# Designing a nanobody against Bifidobacterium CTP synthase

The target is CTP synthase from Bifidobacterium, possibly a single domain of it: MVTSYHQARGIIADLYAGHCVTSPEGYENAEHFFVPVDHPPALGFDDDCVRLVDKVTGKIIPVHVFPFDDAGKANIERLRAMDTVYDTTSDTEYLDLLKRYHAKYGEDYFAGNPVYGLKEQQIKADIRQALHEQDQG

The starting nanobody, numbered sequentially along its chain, is: EVQLVESGGGLVQPGGSLRLSCVGSGRGVIFLAMGWYRQAPGQEPEFLARITYDGDIAYADSVKGRFTISRDLAKSTVYLQMDYLKPEDTAVYYCNAAIKGQRVPAWGQGTQVTVSS

This is the structural model for those sequences.
Amino acid sequence: MVTSYHQARGIIADLYAGHCVTSPEGYENAEHFFVPVDHPPALGFDDDCVRLVDKVTGKIIPVHVFPFDDAGKANIERLRAMDTVYDTTSDTEYLDLLKRYHAKYGEDYFAGNPVYGLKEQQIKADIRQALHEQDQG
Amino acid sequence: EVQLVESGGGLVQPGGSLRLSCVGSGRGVIFLAMGWYRQAPGQEPEFLARITYDGDIAYADSVKGRFTISRDLAKSTVYLQMDYLKPEDTAVYYCNAAIKGQRVPAWGQGTQVTVSS
């Protein structure tokens, strides 16, 4: 069973053999975790698939997001309805920055942002810049 | 609001060439990757090509050697050069883009490509 978002991050990291950066901010519903990643290698013909982690089985479920058919439309709606979840094992300042970014922009920082190869301190600095923080740098 | 606009589709004879363009726009929008997909009537959508902000390129095996993706970062534009076109390439061609801060990619409305005598 996958009982935490931290466990789901591990499963997705293993899928990419460590060739990705997983987000400490992700999404969940009753059945699944969605772990945003940066820089995943291509896995085949369906590179546009979102990969969910099933909470009961731990299996990875590919979900396409092509919006011009009924399945893709439904999948996009389900993904957009998922609740935000955080990896509570992460650095407290980092989580605070991610939460504030989400509150300001309505999307998680890791959705499409290029963090591969960056150290945590650089990612924090990029988030601070995006928040236009004058009191904290 | 993000917009992606495809152009360059049309009718072409077998063996011919077309160059598709996709221009991205939006206030404050940063495009992290752009790609091309197609869908023929009654078929599942098919990934064709993708280029990332750092220049990583991937192609579907079905189009390697015939299609070439390229970009102009200053114009937020991605191109798909399609050579040696076959009737099987007839489809609606879609551009998509990964956008900073967004959970799902943005998609264009599509451009029709028809390869026929």

Every structure and binding outcome here is computed rather than measured.

## CDR1 and the middle of CDR3

What does Ala33→Val + Gly101→Phe do in the nanobody's CDR1 and CDR3?

Result: Predicted affinity increases, and this design becomes the baseline. Gly101 made a backbone hydrogen bond with target Ala111. In a shifted pose, Phe101 bonds backbone to backbone with target Val37 and nestles among Val21, Pro36, Phe110, Val115 and their neighbours. Filling this largely hydrophobic patch probably helps, while Val33 makes no lasting contact, but this round cannot separate the two substitutions.

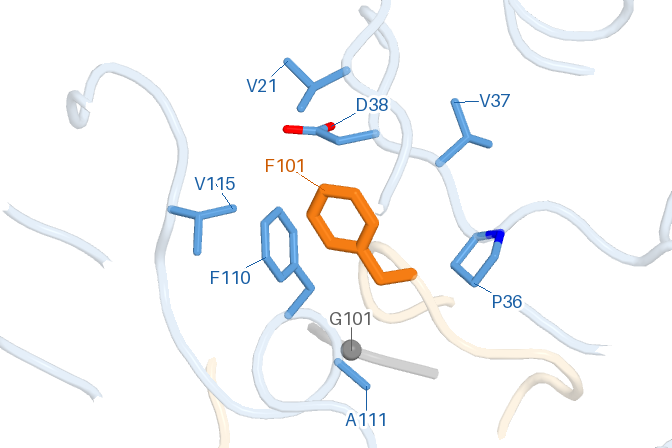
Gly101→Phe near target Val37 and Phe110, with the old binder overlaid on the new pose (old side chain gray, new orange, target residues blue). Dashes in these pictures mark polar contacts in a single prediction; the text follows the consensus of the predictions, so the two can differ.

What about Gln102→Tyr, next door?

Result: Computed binding goes down sharply. Gln102 only grazes target Phe34 and Ala111, and the tyrosine variant cannot be placed reliably, leaving no contacts to interpret.

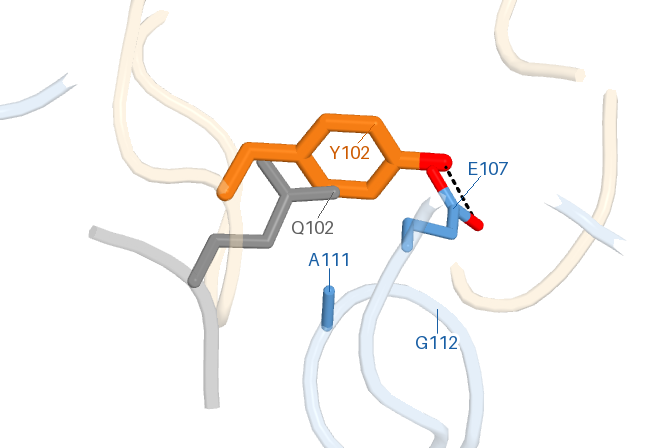
Gln102→Tyr beside target Glu107, Ala111 and Gly112.

How does Arg103→Lys fare, further along CDR3?

Result: The variant is predicted to bind more weakly. Arginine lies against target Tyr27, Phe34 and Arg80 and hydrogen-bonds to the backbones of Leu79 and Arg80. Lysine keeps the Leu79 bond but loses Arg80, while the nanobody's Phe101 loses target Val21. Which change matters is unclear.

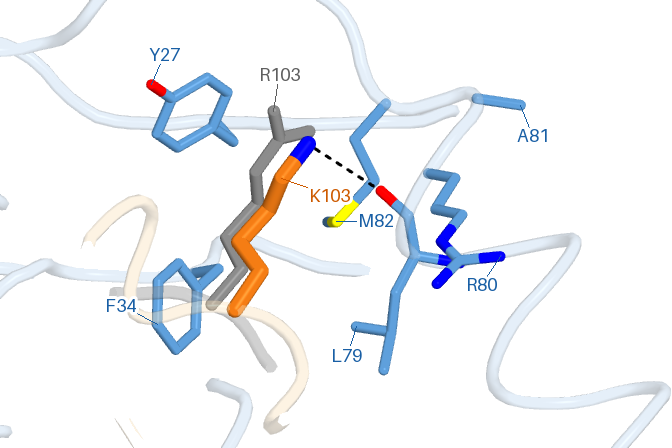
Arg103→Lys among target Tyr27, Phe34, Leu79 and Arg80.

What follows from Phe101→Ile?

Result: Predicted affinity decreases steeply. No trustworthy pose emerges, which suggests that hydrophobicity alone cannot replace the ring between target Pro36 and Phe110.

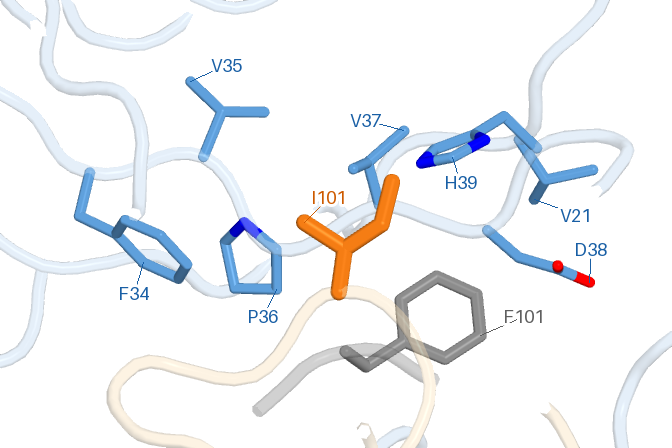
Phe101→Ile, overlaid on the earlier pose, near target Pro36 and Val37.

And Gln102→Phe?

Result: This is expected to reduce affinity greatly. Glutamine's light touch again gives way to an uncertain pose. Since phenylalanine and tyrosine fare alike, the bulky ring is a likelier problem than the hydroxyl.

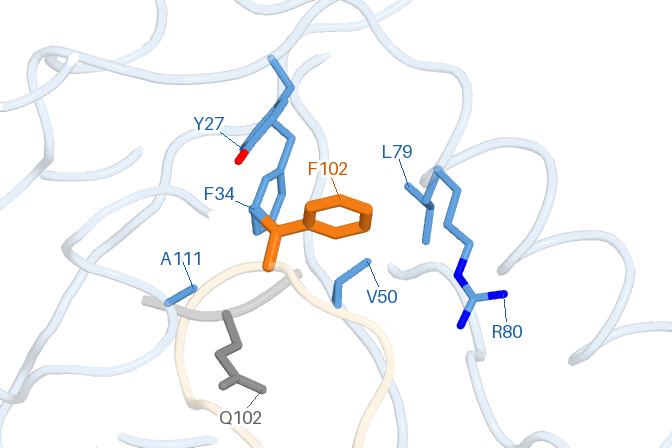
Gln102→Phe near target Phe34 and Ala111.

## Along the CDR3 loop

What happens with Ala98→Trp, near the start of CDR3?

Result: The design is predicted to bind more tightly, so Trp98 joins the baseline. Alanine had no stable partner, whereas tryptophan reaches target Asp48, Cys49 and Val50. Its broad ring plausibly fills empty space. The nanobody's Val104 also gains target Val65.

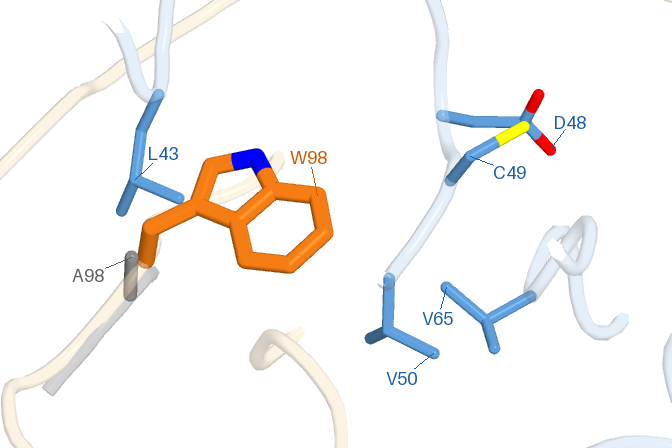
Ala98→Trp beside target Asp48, Cys49 and Val50.

How does Phe101→Val compare?

Result: Computed binding goes down. The pose shifts, and valine merely brushes target Gly112, apparently unable to fill the ring's place. The nanobody's Lys100 also loses target Asp38, and its Arg103 loses target Arg80.

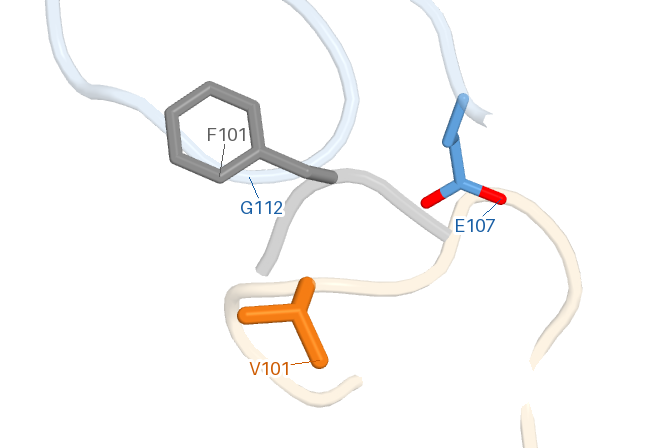
Phe101→Val near target Glu107 and Gly112, with the old binder overlaid on the new pose.

What does Phe101→Gly, a return to the starting residue, do?

Result: Predicted affinity decreases. Glycine only skims the patch and lacks the backbone bond to target Val37. Because the nanobody keeps Val33, this round shows that Phe101 contributes to the prediction in its own right.

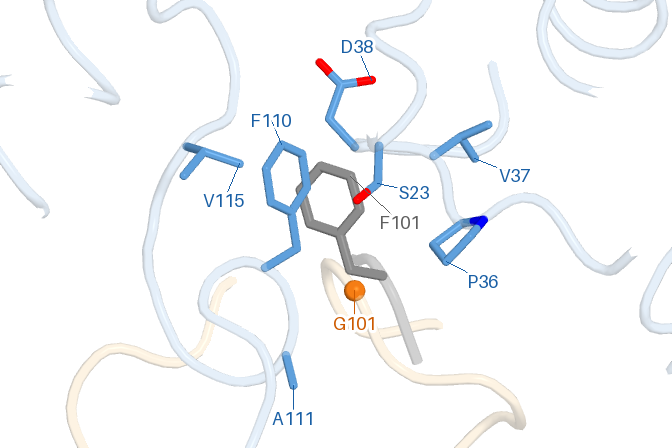
Phe101→Gly among target Pro36, Val37 and Phe110.

What about Trp98→Leu?

Result: Leucine is expected to reduce affinity. It loses tryptophan's hold on target Asp48, Cys49 and Val50, probably for lack of reach. The salt bridge from the nanobody's Arg50 to target Asp46 also disappears.

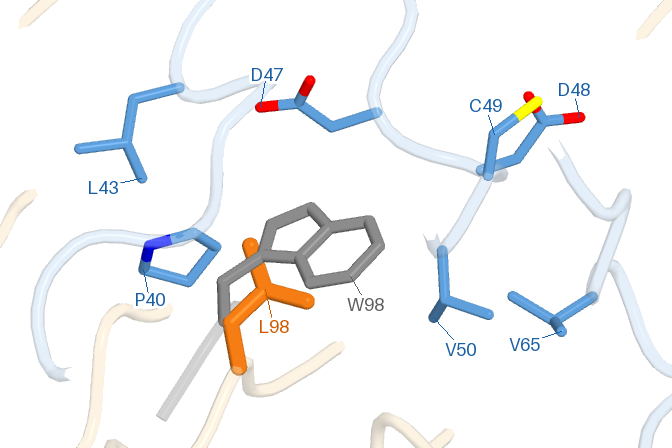
Trp98→Leu near target Asp48, Cys49 and Val50.

Where does Arg103→Leu lead?

Result: Computed binding is about the same, and the baseline keeps arginine. Leucine rests against target Phe34, Leu79 and Arg80 without arginine's hydrogen bonds, suggesting that those bonds and the positive charge are dispensable.

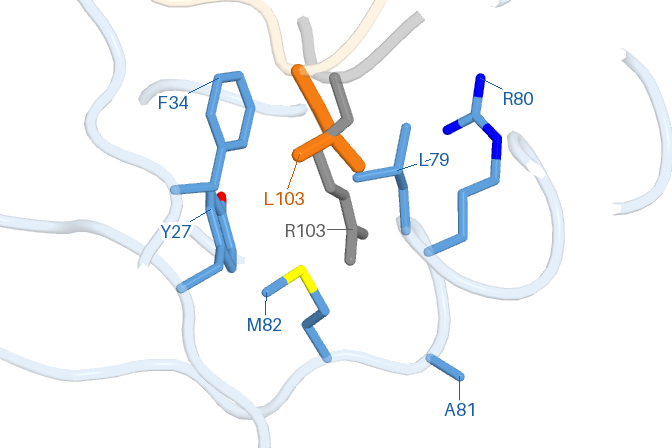
Arg103→Leu beside target Phe34, Leu79 and Arg80.

How does Trp98→Ser fare?

Result: The variant is predicted to bind far more weakly. It has no dependable pose, but a small polar side chain presumably cannot cover the target surface around Cys49 as tryptophan does.

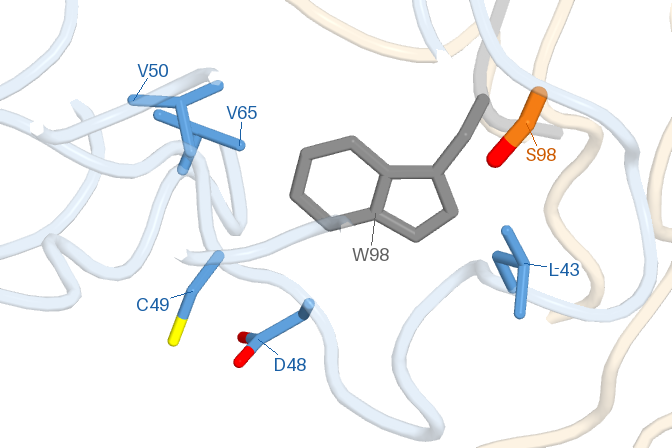
Trp98→Ser near target Leu43, Cys49 and Val65.

And Phe101→Leu?

Result: Predicted affinity decreases. In a shifted pose, the ring's extensive packing shrinks to a glancing contact with target Ala111, and the nanobody's Arg103 loses target Arg80. The patch seems to prefer a flat aromatic group to a branched aliphatic one.

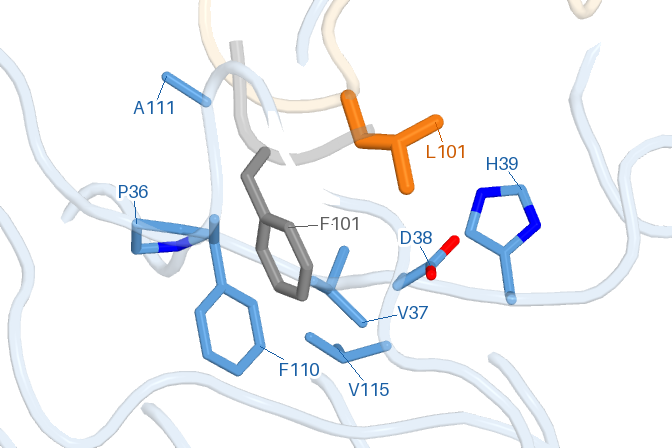
Phe101→Leu among target Val37, Phe110 and Ala111.

## Across the three CDRs

What does Phe31→Glu do in CDR1?

Result: Computed binding goes up, and Glu31 is carried forward. Neither residue touches the target consistently, but Tyr53 in CDR2 gains packing and a hydrogen bond with target His39. The benefit may be indirect, through how the loops sit.

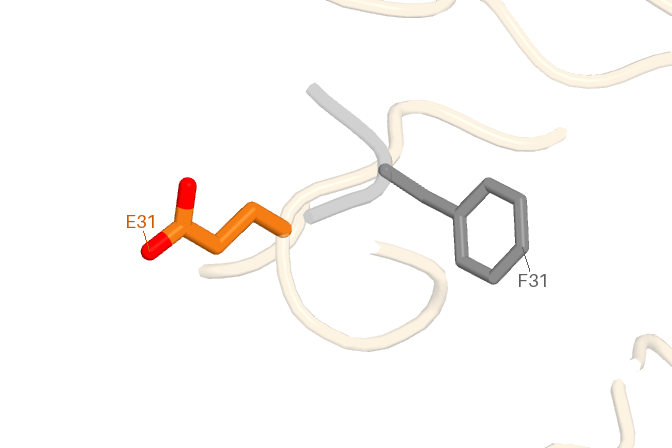
Phe31→Glu, with no target residue close enough to draw.

What happens with Arg103→Ala in CDR3?

Result: Alanine is expected to enhance affinity and enters the baseline. It keeps only target Phe34, giving up Tyr27, Leu79 and Arg80, while the nanobody's Trp98 loses target Pro40 and Val50. These losses do not explain the gain, though they reinforce the idea that arginine's hydrogen bonds are unnecessary.

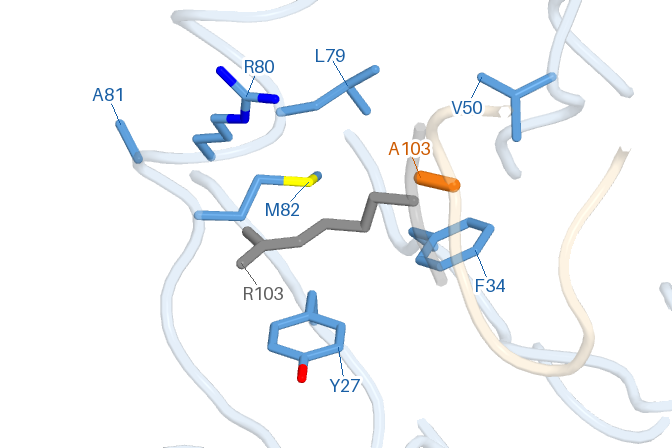
Arg103→Ala near target Tyr27, Phe34 and Leu79.

How does Phe101→Ser compare?

Result: Computed binding goes down a long way. Serine touches target Asp38 and hydrogen-bonds to the Phe110 backbone, but the Val37 bond and most of the packing are gone. A new polar contact seems poor compensation for a buried ring.

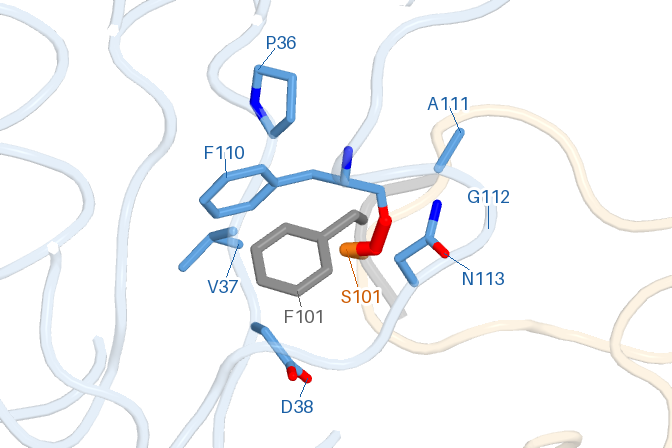
Phe101→Ser beside target Asp38 and Phe110.

What about Arg50→Phe in CDR2?

Result: The nanobody is predicted to bind more weakly. A salt bridge to target Asp46 is traded for packing against target Ala42. Losing that charge pair is the likely cost, and new contacts elsewhere with target Tyr116 do not offset it.

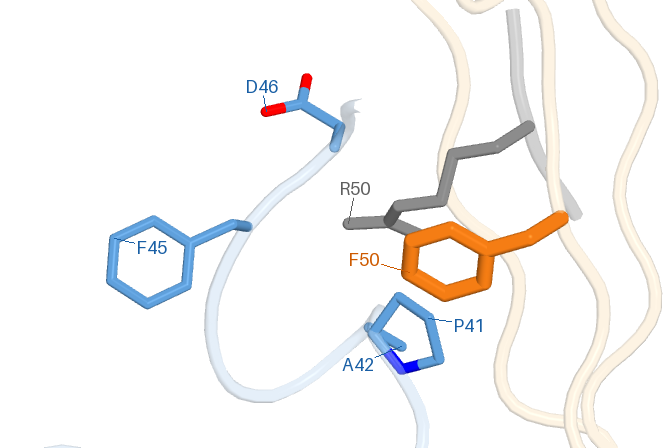
Arg50→Phe near target Ala42 and Asp46.

What does Val33→Glu + Phe101→Pro do in CDR1 and CDR3?

Result: Predicted affinity decreases greatly. Val33 by now rests on target Pro40, a contact that glutamate loses. Proline, which has no backbone NH to donate, loses the bond to target Val37 and leaves the hydrophobic patch for His39. Either substitution, or both, could be responsible.

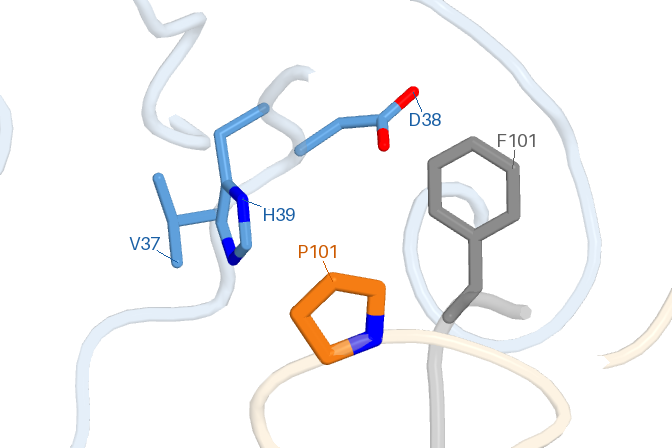
Phe101→Pro near target Val37, Asp38 and His39, with the old binder overlaid on the new pose.

## The whole interface

The best design carries Phe31→Glu + Ala33→Val + Ala98→Trp + Gly101→Phe + Arg103→Ala and is predicted to bind far more tightly than the start, with a confidently modelled interface.

Its sequence is: EVQLVESGGGLVQPGGSLRLSCVGSGRGVIELVMGWYRQAPGQEPEFLARITYDGDIAYADSVKGRFTISRDLAKSTVYLQMDYLKPEDTAVYYCNAWIKFQAVPAWGQGTQVTVSS

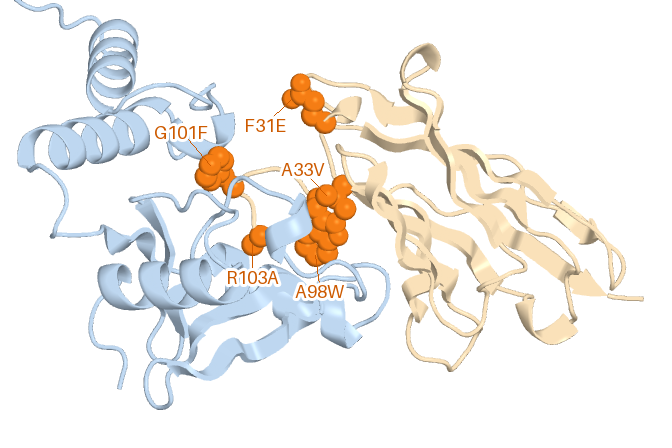
The final complex, with the target pale blue, the nanobody pale orange and the substituted side chains as orange spheres.

The predictions favor two aromatic anchors in CDR3. Phenylalanine at 101 fills the target patch around Val21, Pro36, Phe110 and Val115 and pairs with the Val37 backbone. Tryptophan at 98 covers target Leu43, Asp48, Cys49 and Val65.

Around these anchors, they favor arginine at 50, opposite target Asp46, a small alanine at 103, against target Phe34, and glutamate over phenylalanine at 31. The nanobody's Val33, Thr52 and Tyr53 cover the target's Pro40 and Pro41. Framework residues Gln39, Pro45, Tyr94 and Trp107 gather around target Phe66 in both the starting and final designs, although no round tests them.

The substitutions to avoid, by these predictions, are smaller or aliphatic residues at 98 and 101, phenylalanine or tyrosine at 102, lysine at 103 and phenylalanine at 50.